How does a binder hold a surface where greasy side chains lie right beside charged ones? It has to cover the first kind without leaving the second buried and unpaired. That is the problem posed by this site on a carboxymuconolactone decarboxylase family protein from Hyphomicrobiales, and our binder is a 124-residue nanobody. Every structure and every effect described here is computed, not measured.

The target: MTPRIPQLDYAEAGEDVRAAHDEEMRLRGRMTNMKRTLLHSPPALRIYGEWFTLRDQLLPVLGNRAILLFAQAICRASRSRVGASFMQRALIQSGEDPDHLAPTEAETALIALGAALGTDPQSVPDPVWDRVAALYPDKTLVDLTAFAGLMVATNLFTDVVRTEFDPELEPFAVTFPDQAR

The starting nanobody: QVQLQESGGGLVQAGGSLKLSCTASGLILSISIQGWFRQIARKKREFVASIDLFFDRVNYLDSVKGRFIISRDDAKNTLYLQMNSLKPEDTAVYYCAAATKYDEVMTAGNVDYWGQGTQVTVSS

The two are predicted to dock like this:
């Protein structure tokens, strides 16, 4: 499918867009097709980039693998090909086999919460929430929920604007049975 | 078996700029974090900058923050280090580095693959 919004290229951009591009490269070192689309609006690029800020808040509490498993559960439940493929790449490159994971009890609780959030946040079962809430203080629960919100927002953005699949994701592509290829 | 090849070193006057490149080949899907180290004569290799491939997280040695920028071109499988406002104390052999196990902190001890190194010389 053709993207609904064309990616923005640095060479053709105005001064404020080039500044936003340069700052993202300084902060995170890579441009993705989603970021090249967000560049049309520097504030949108910065706001969606707060996903990384929330990830950093969670990292000392959850650890890297738990964050990835939580995010992947959200992406798979949302049926986001782009989002799920980025998380698949991250899991594989961290040394995990996504098809043969042995989650801890904490990770199992987070996966269940992530799946519920990605499916329908108004229908999150109390036992699913309570299991996670028993493990973490209120600050972490806020960070988890806010991170999930940005993960869902990221998935919504890429799906609605039909972001082109990044070529470097092809070896890690996640597909859903009823999606057109 | 990952092979790393650096390029872009050379001689430059203080205040100048250089851009280093590092192309990776072989089992590149096993790499979780890449970075740059440097070795000033007779000293241990010191961390300069890293980029992880999970979360686009970059880290810098404090003395190079704001002057050096690490980045990747994923399509070319190439890591870059843009070095601006170079100082004589930046003179070193610069090494491309890759690790297969993710760690929040890249150290010489957790590096699995090293490049051959490229000399950067900054004259007064």

Numbering runs sequentially along each chain, not by an antibody scheme. At the start, CDR2 makes most of the contacts. Binder Phe54 and Phe55 lie against target helices, while binder Asp56 forms salt bridges with target Arg30 and Lys35.

Q: Is the variant with I31N in CDR1 and L53I in CDR2 predicted to be a weaker or stronger partner than the starting design?

A: Far weaker, it appears. Binder Ile31 and Leu53 only graze target Gln93, with Leu53 also brushing Arg30, yet the variant cannot be placed reliably on the target. Such light contacts do not explain the loss, and neither mutation can be blamed alone.

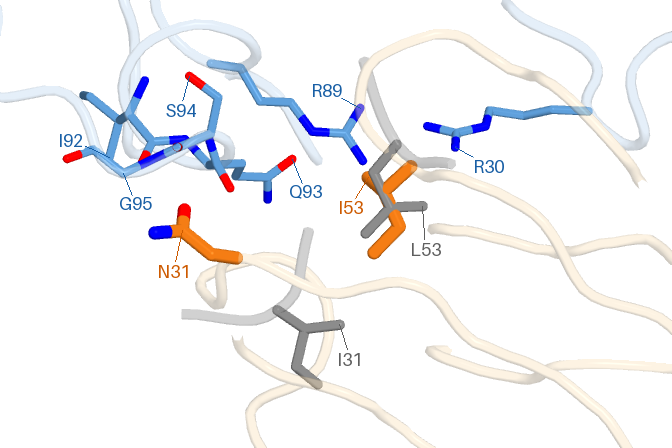
I31N and L53I, with old side chains gray and new ones orange, near target residues in blue, including Arg30, Arg89 and Gln93. Throughout, dashed lines are the polar contacts of just the one model drawn; a bond that most other predictions lack is treated as absent in the text.

Q: How would you characterise the predicted effect of F55L, in CDR2, on binding?

A: Favourable: modelled binding improves, and this becomes the running best. Binder Phe55 rests against target Trp51, Arg55, Asn64, Ile67 and Leu68. Leucine keeps only the packing and backbone hydrogen bond with Arg55. A smaller hydrophobic group may settle more easily here, but the contacts do not account for the gain.

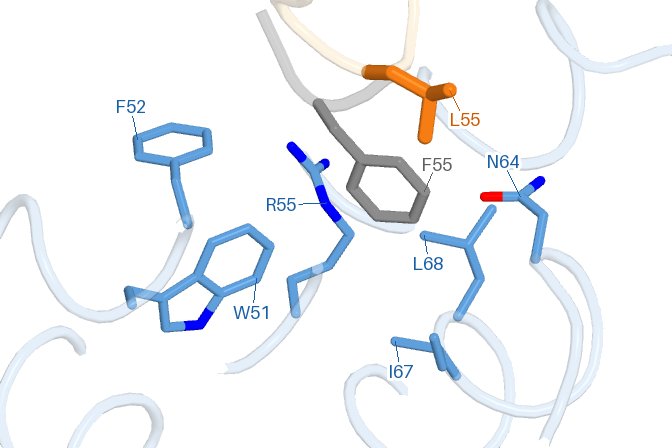
F55L among target Trp51, Arg55, Asn64, Ile67 and Leu68.

Q: Does D56V, in CDR2, weaken or strengthen the predicted grip?

A: It weakens the predicted grip greatly. In the running best, binder Asp56 pairs with target Arg30 and touches Phe52; with valine, no dependable binding arrangement emerges. Valine has no charge to offer arginine, so the missing salt bridge is a likely cause.

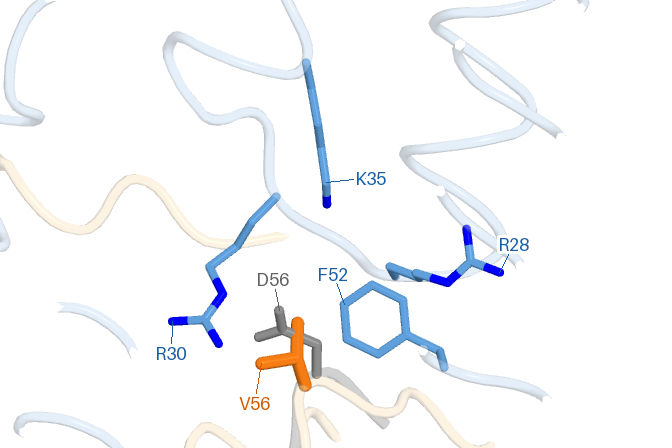
D56V beside target Arg28, Arg30, Lys35 and Phe52.

Q: Would a variant with F54Q and D56E, both in CDR2, be expected to outcompete the running best?

A: Plausibly not; they look evenly matched, and neither mutation is kept. Binder Gln54 preserves the ring's contacts with target Ala90, Gln93 and Ser94, and turns its packing against Asn64 into a hydrogen bond. Binder Glu56 still touches target Arg30 and Phe52, but its salt bridge shifts to Lys35 and it approaches the like-charged Glu24. Binder Ser32 also loses its hydrogen bond to the target Gln93 backbone. Gains and losses may cancel.

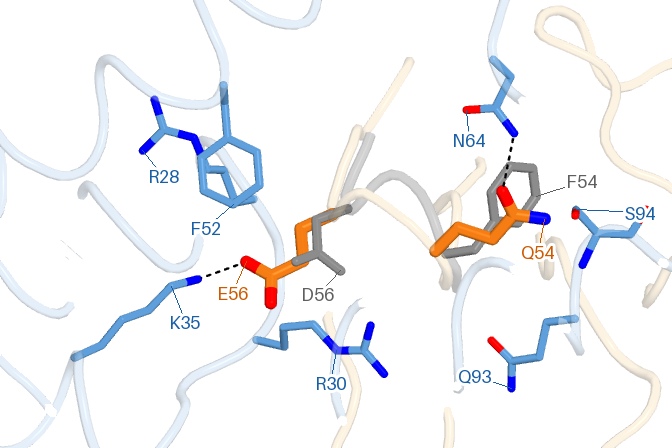
F54Q and D56E with target Arg30, Lys35, Phe52, Asn64, Gln93 and Ser94.

Q: In your opinion, does F54L alone push the computed affinity up or down?

A: Down. Leucine still meets target Ala90, Gln93 and Ser94, but gives up the ring's contact with Asn64, and the hydrogen bond from binder Ser32 disappears. With leucine also at binder position 55, the loop may fill this surface too sparsely.

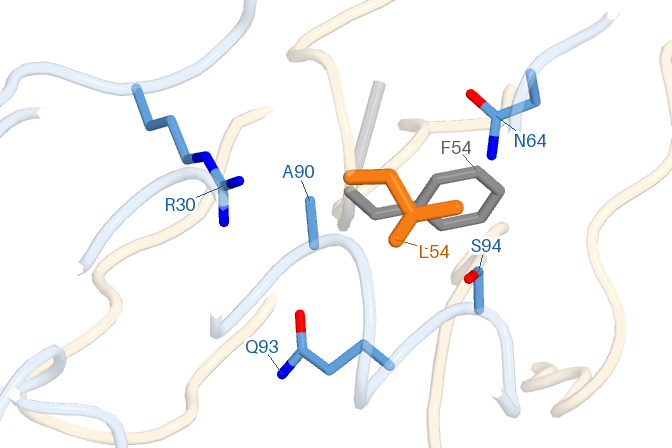
F54L near target Asn64, Ala90, Gln93 and Ser94.

Q: After L29S, in CDR1, is the nanobody predicted to bind more or less avidly?

A: Less avidly, it seems. Binder Leu29 lies against target Pro171 and Phe172, whereas serine merely brushes Gln93, and binder Ser32 again loses its hydrogen bond. A small polar side chain probably cannot replace that hydrophobic contact.

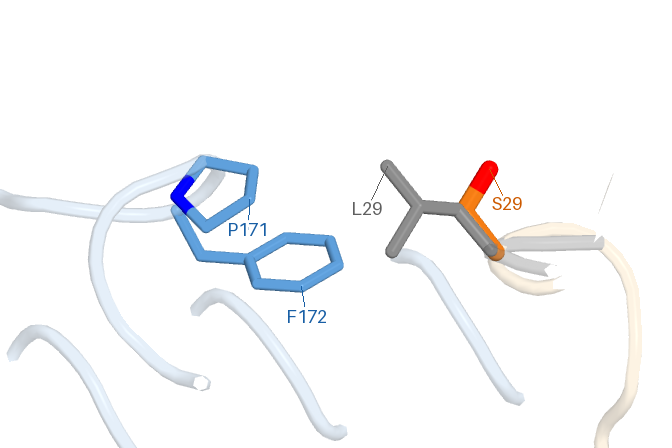
L29S with target Pro171 and Phe172.

Q: Does R57Y, in CDR2, make a weaker or stronger predicted partner?

A: Much weaker, it appears. Binder Arg57 only skims target Asp56 and Leu59, but with tyrosine the complex has no trustworthy arrangement. A positive charge near the target's aspartate may matter more than this faint contact suggests.

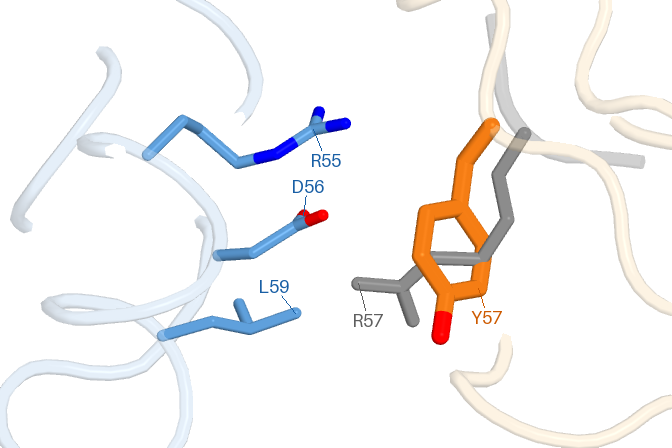
R57Y beside target Arg55, Asp56 and Leu59.

Q: How would you characterise the modelled effect of L29W, in CDR1?

A: Very unfavourable: predicted binding suffers badly. Tryptophan keeps leucine's contact with target Phe172 but leaves Pro171. Both it and binder Ile31 gain backbone hydrogen bonds to target Gln93, while binder Ser32 loses its bond there and framework Asp74 loses a salt bridge to target Arg89. The bulky ring may shift the binder at a cost the new bonds cannot repay.

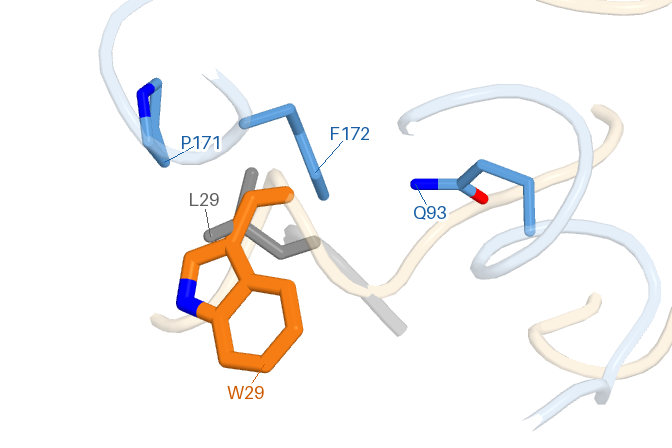
L29W with target Gln93, Pro171 and Phe172.

Q: Do L55F in CDR2 and M106L in CDR3 together weaken or strengthen the predicted grip?

A: They strengthen it, and both are carried forward. Where leucine met only target Arg55, the restored Phe55 also reaches Trp51 and Leu68, though without the backbone hydrogen bond. Binder Leu29 moves from target Phe172 to Glu168, binder Phe54 moves from target Asn64 to Arg89, and binder Ser30 replaces Ser32 in hydrogen bonding to target Gln93.

Notice that this variant differs from the start only by M106L, so the returning ring cannot simply take the credit. Yet neither methionine nor leucine at 106 keeps contact with the target, so its influence is presumably indirect.

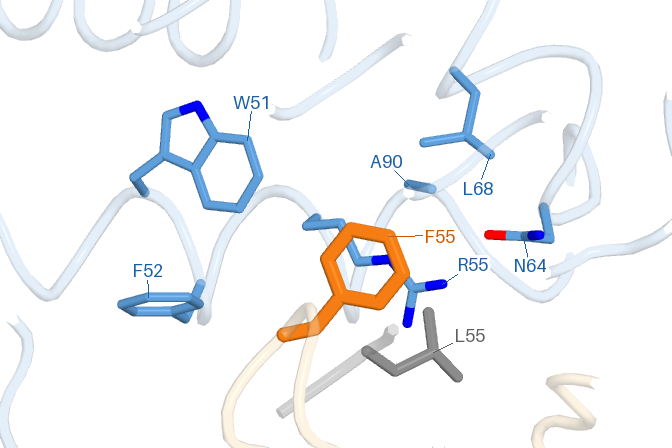
L55F among target Trp51, Phe52, Arg55 and Leu68.

Q: Would the CDR2 variant R57N be expected to outcompete the running best?

A: No, plausibly it would lose by a wide margin. Binder Arg57 now forms a salt bridge with target Asp56, despite the like charge of target Arg55 nearby. With asparagine, no convincing fit is found. Like tyrosine, it is neutral, which suggests again that the charge pairing matters.

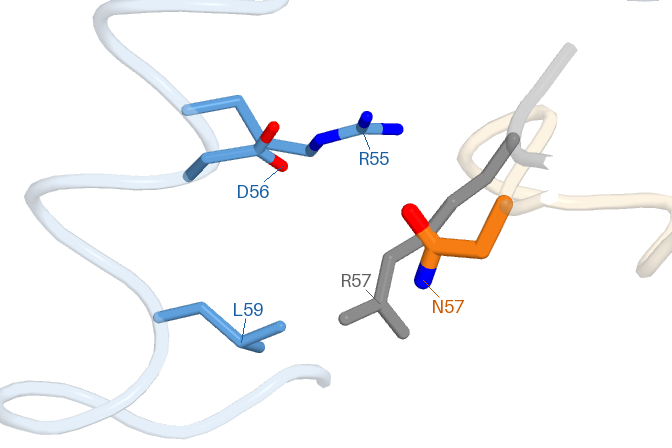
R57N beside target Arg55, Asp56 and Leu59.

Q: On the present running best, does F54L push the computed affinity up or down?

A: Up, and the mutation is kept. Leucine meets the same target residues as the ring does: Arg89, Ala90 and Gln93. The additions come elsewhere, as binder Phe55 reaches target Ala90, binder Leu29 reaches Pro167 and binder Ser32 settles against Gln93.

The same mutation is unfavourable in the earlier background. Here, though, position 54 has no contact with target Asn64 to lose, and trimming it may make room for the neighbouring Phe55.

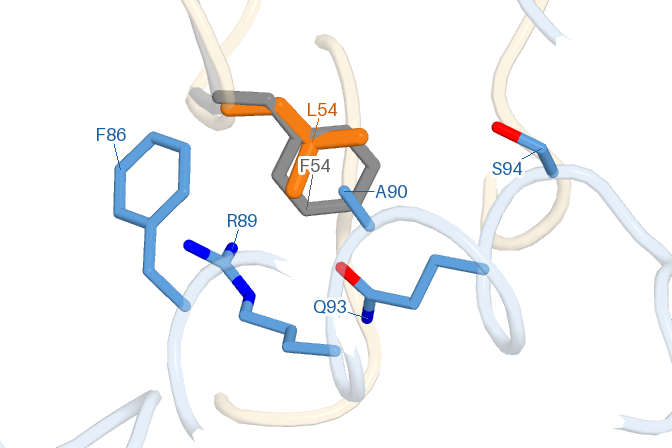
F54L near target Phe86, Arg89, Ala90 and Gln93.

Q: After L54I and R57K, both in CDR2, is the nanobody predicted to bind more or less avidly?

A: Far less avidly, it seems. Binder Ile54 leaves target Arg89 and picks up Leu68 and Ser94. Lys57 keeps the positive charge but hardly reaches target Asp56, and the salt bridge is gone. Binder Leu29 and Ser30 lose their previous partners, and framework Arg72 comes close to the like-charged target Arg30. Two conservative mutations apparently reseat the binder, though their shares cannot be separated.

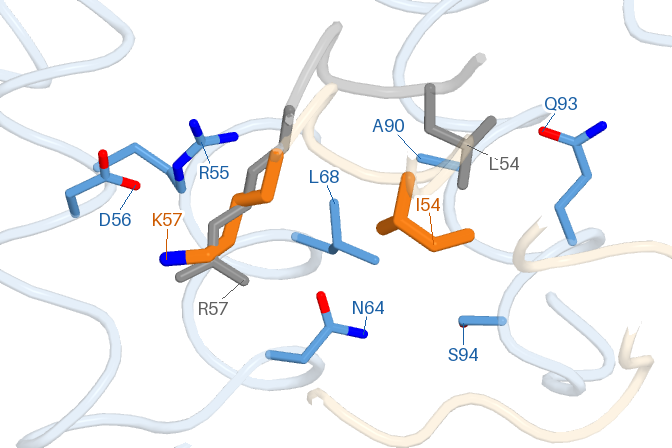
L54I and R57K with target Arg55, Asp56, Leu68, Ala90, Gln93 and Ser94.

Q: Is the CDR3 variant A108E predicted to be a weaker or stronger partner?

A: Apparently neither, so alanine stays. Neither side chain makes lasting contact with the target, and the new charge probably just faces water.

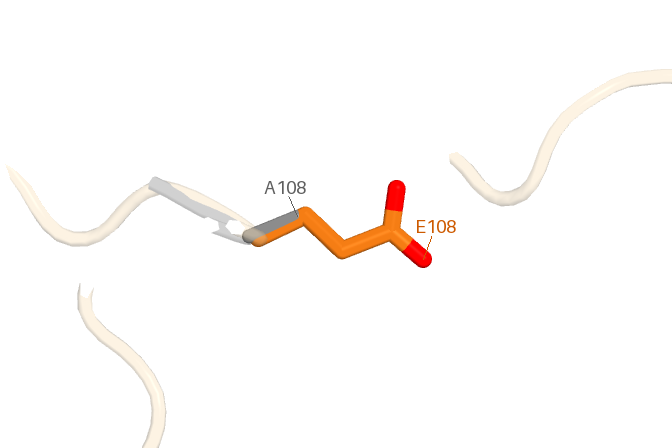
A108E, with no target residue near enough to be drawn.

Q: How would you characterise the predicted effect of F55I, in CDR2?

A: Sharply unfavourable: modelled binding suffers. Binder Phe55 now nestles among target Trp51, Arg55, Leu68, Phe86 and Ala90, whereas the isoleucine variant has no reliable placement. Since leucine serves here in an earlier background, losing the ring may not be the whole story. Isoleucine branches next to the backbone, which may suit this loop or pocket poorly.

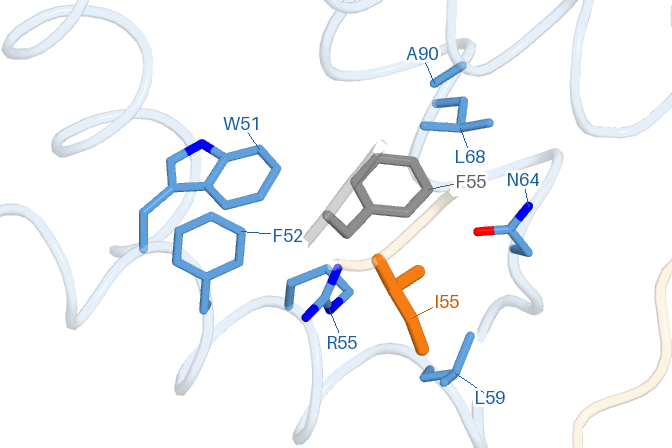
F55I among target Trp51, Arg55, Leu68 and Ala90.

Q: Do L53F and L54Y, in CDR2, weaken or strengthen the predicted grip?

A: They weaken it greatly. Binder Leu53 rests on target Arg30 and makes backbone hydrogen bonds to Arg30 and Arg89; phenylalanine trades all this for contact with Gln93. Binder Tyr54 keeps target Ala90 but exchanges Arg89 and Gln93 for Ser94. CDR1 contacts shift too, and new backbone hydrogen bonds from binder Asp52 and Phe55 do not compensate. Together, the larger rings may crowd the loop out of position.

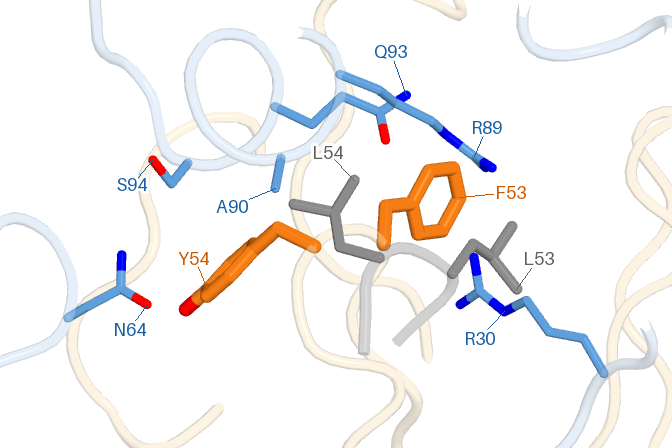
L53F and L54Y with target Arg30, Arg89, Ala90, Gln93 and Ser94.

The best design overall carries F54L and M106L, and is predicted to bind far better than the start, with a confidently modelled interface.

Its sequence: QVQLQESGGGLVQAGGSLKLSCTASGLILSISIQGWFRQIARKKREFVASIDLLFDRVNYLDSVKGRFIISRDDAKNTLYLQMNSLKPEDTAVYYCAAATKYDEVLTAGNVDYWGQGTQVTVSS

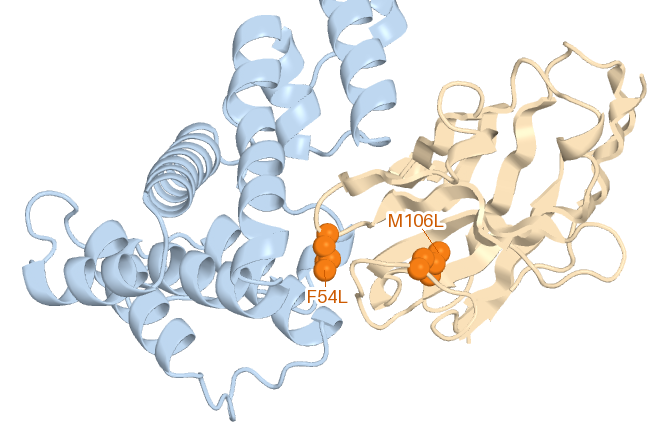
The final complex, with the target pale blue, the binder pale orange, and the F54L and M106L side chains as orange spheres.

What, then, does this target want? The predictions favour a CDR2 that places hydrophobic residues directly ahead of charged ones. Binder Leu53 lies on target Arg30, Leu54 covers target Arg89, Ala90 and Gln93, and Phe55 fills the pocket around target Trp51, Leu68 and Phe86. Next come an acid at binder position 56, for target Arg30 and Lys35, and arginine at 57, for target Asp56. Around this core, they favour a medium-sized hydrophobic residue at binder position 29 and leucine at 106, with salt bridges from binder Asp74 and Glu104 to target Arg30 and Arg55, respectively.

They disfavour removing the charge at binder position 56 or 57, serine or tryptophan at 29, isoleucine at 55, and paired aromatic rings at 53 and 54. Leucine at 54 is favoured alongside Phe55 and Leu106 but not alongside Leu55 and Met106, so judge each side chain in the company it will keep.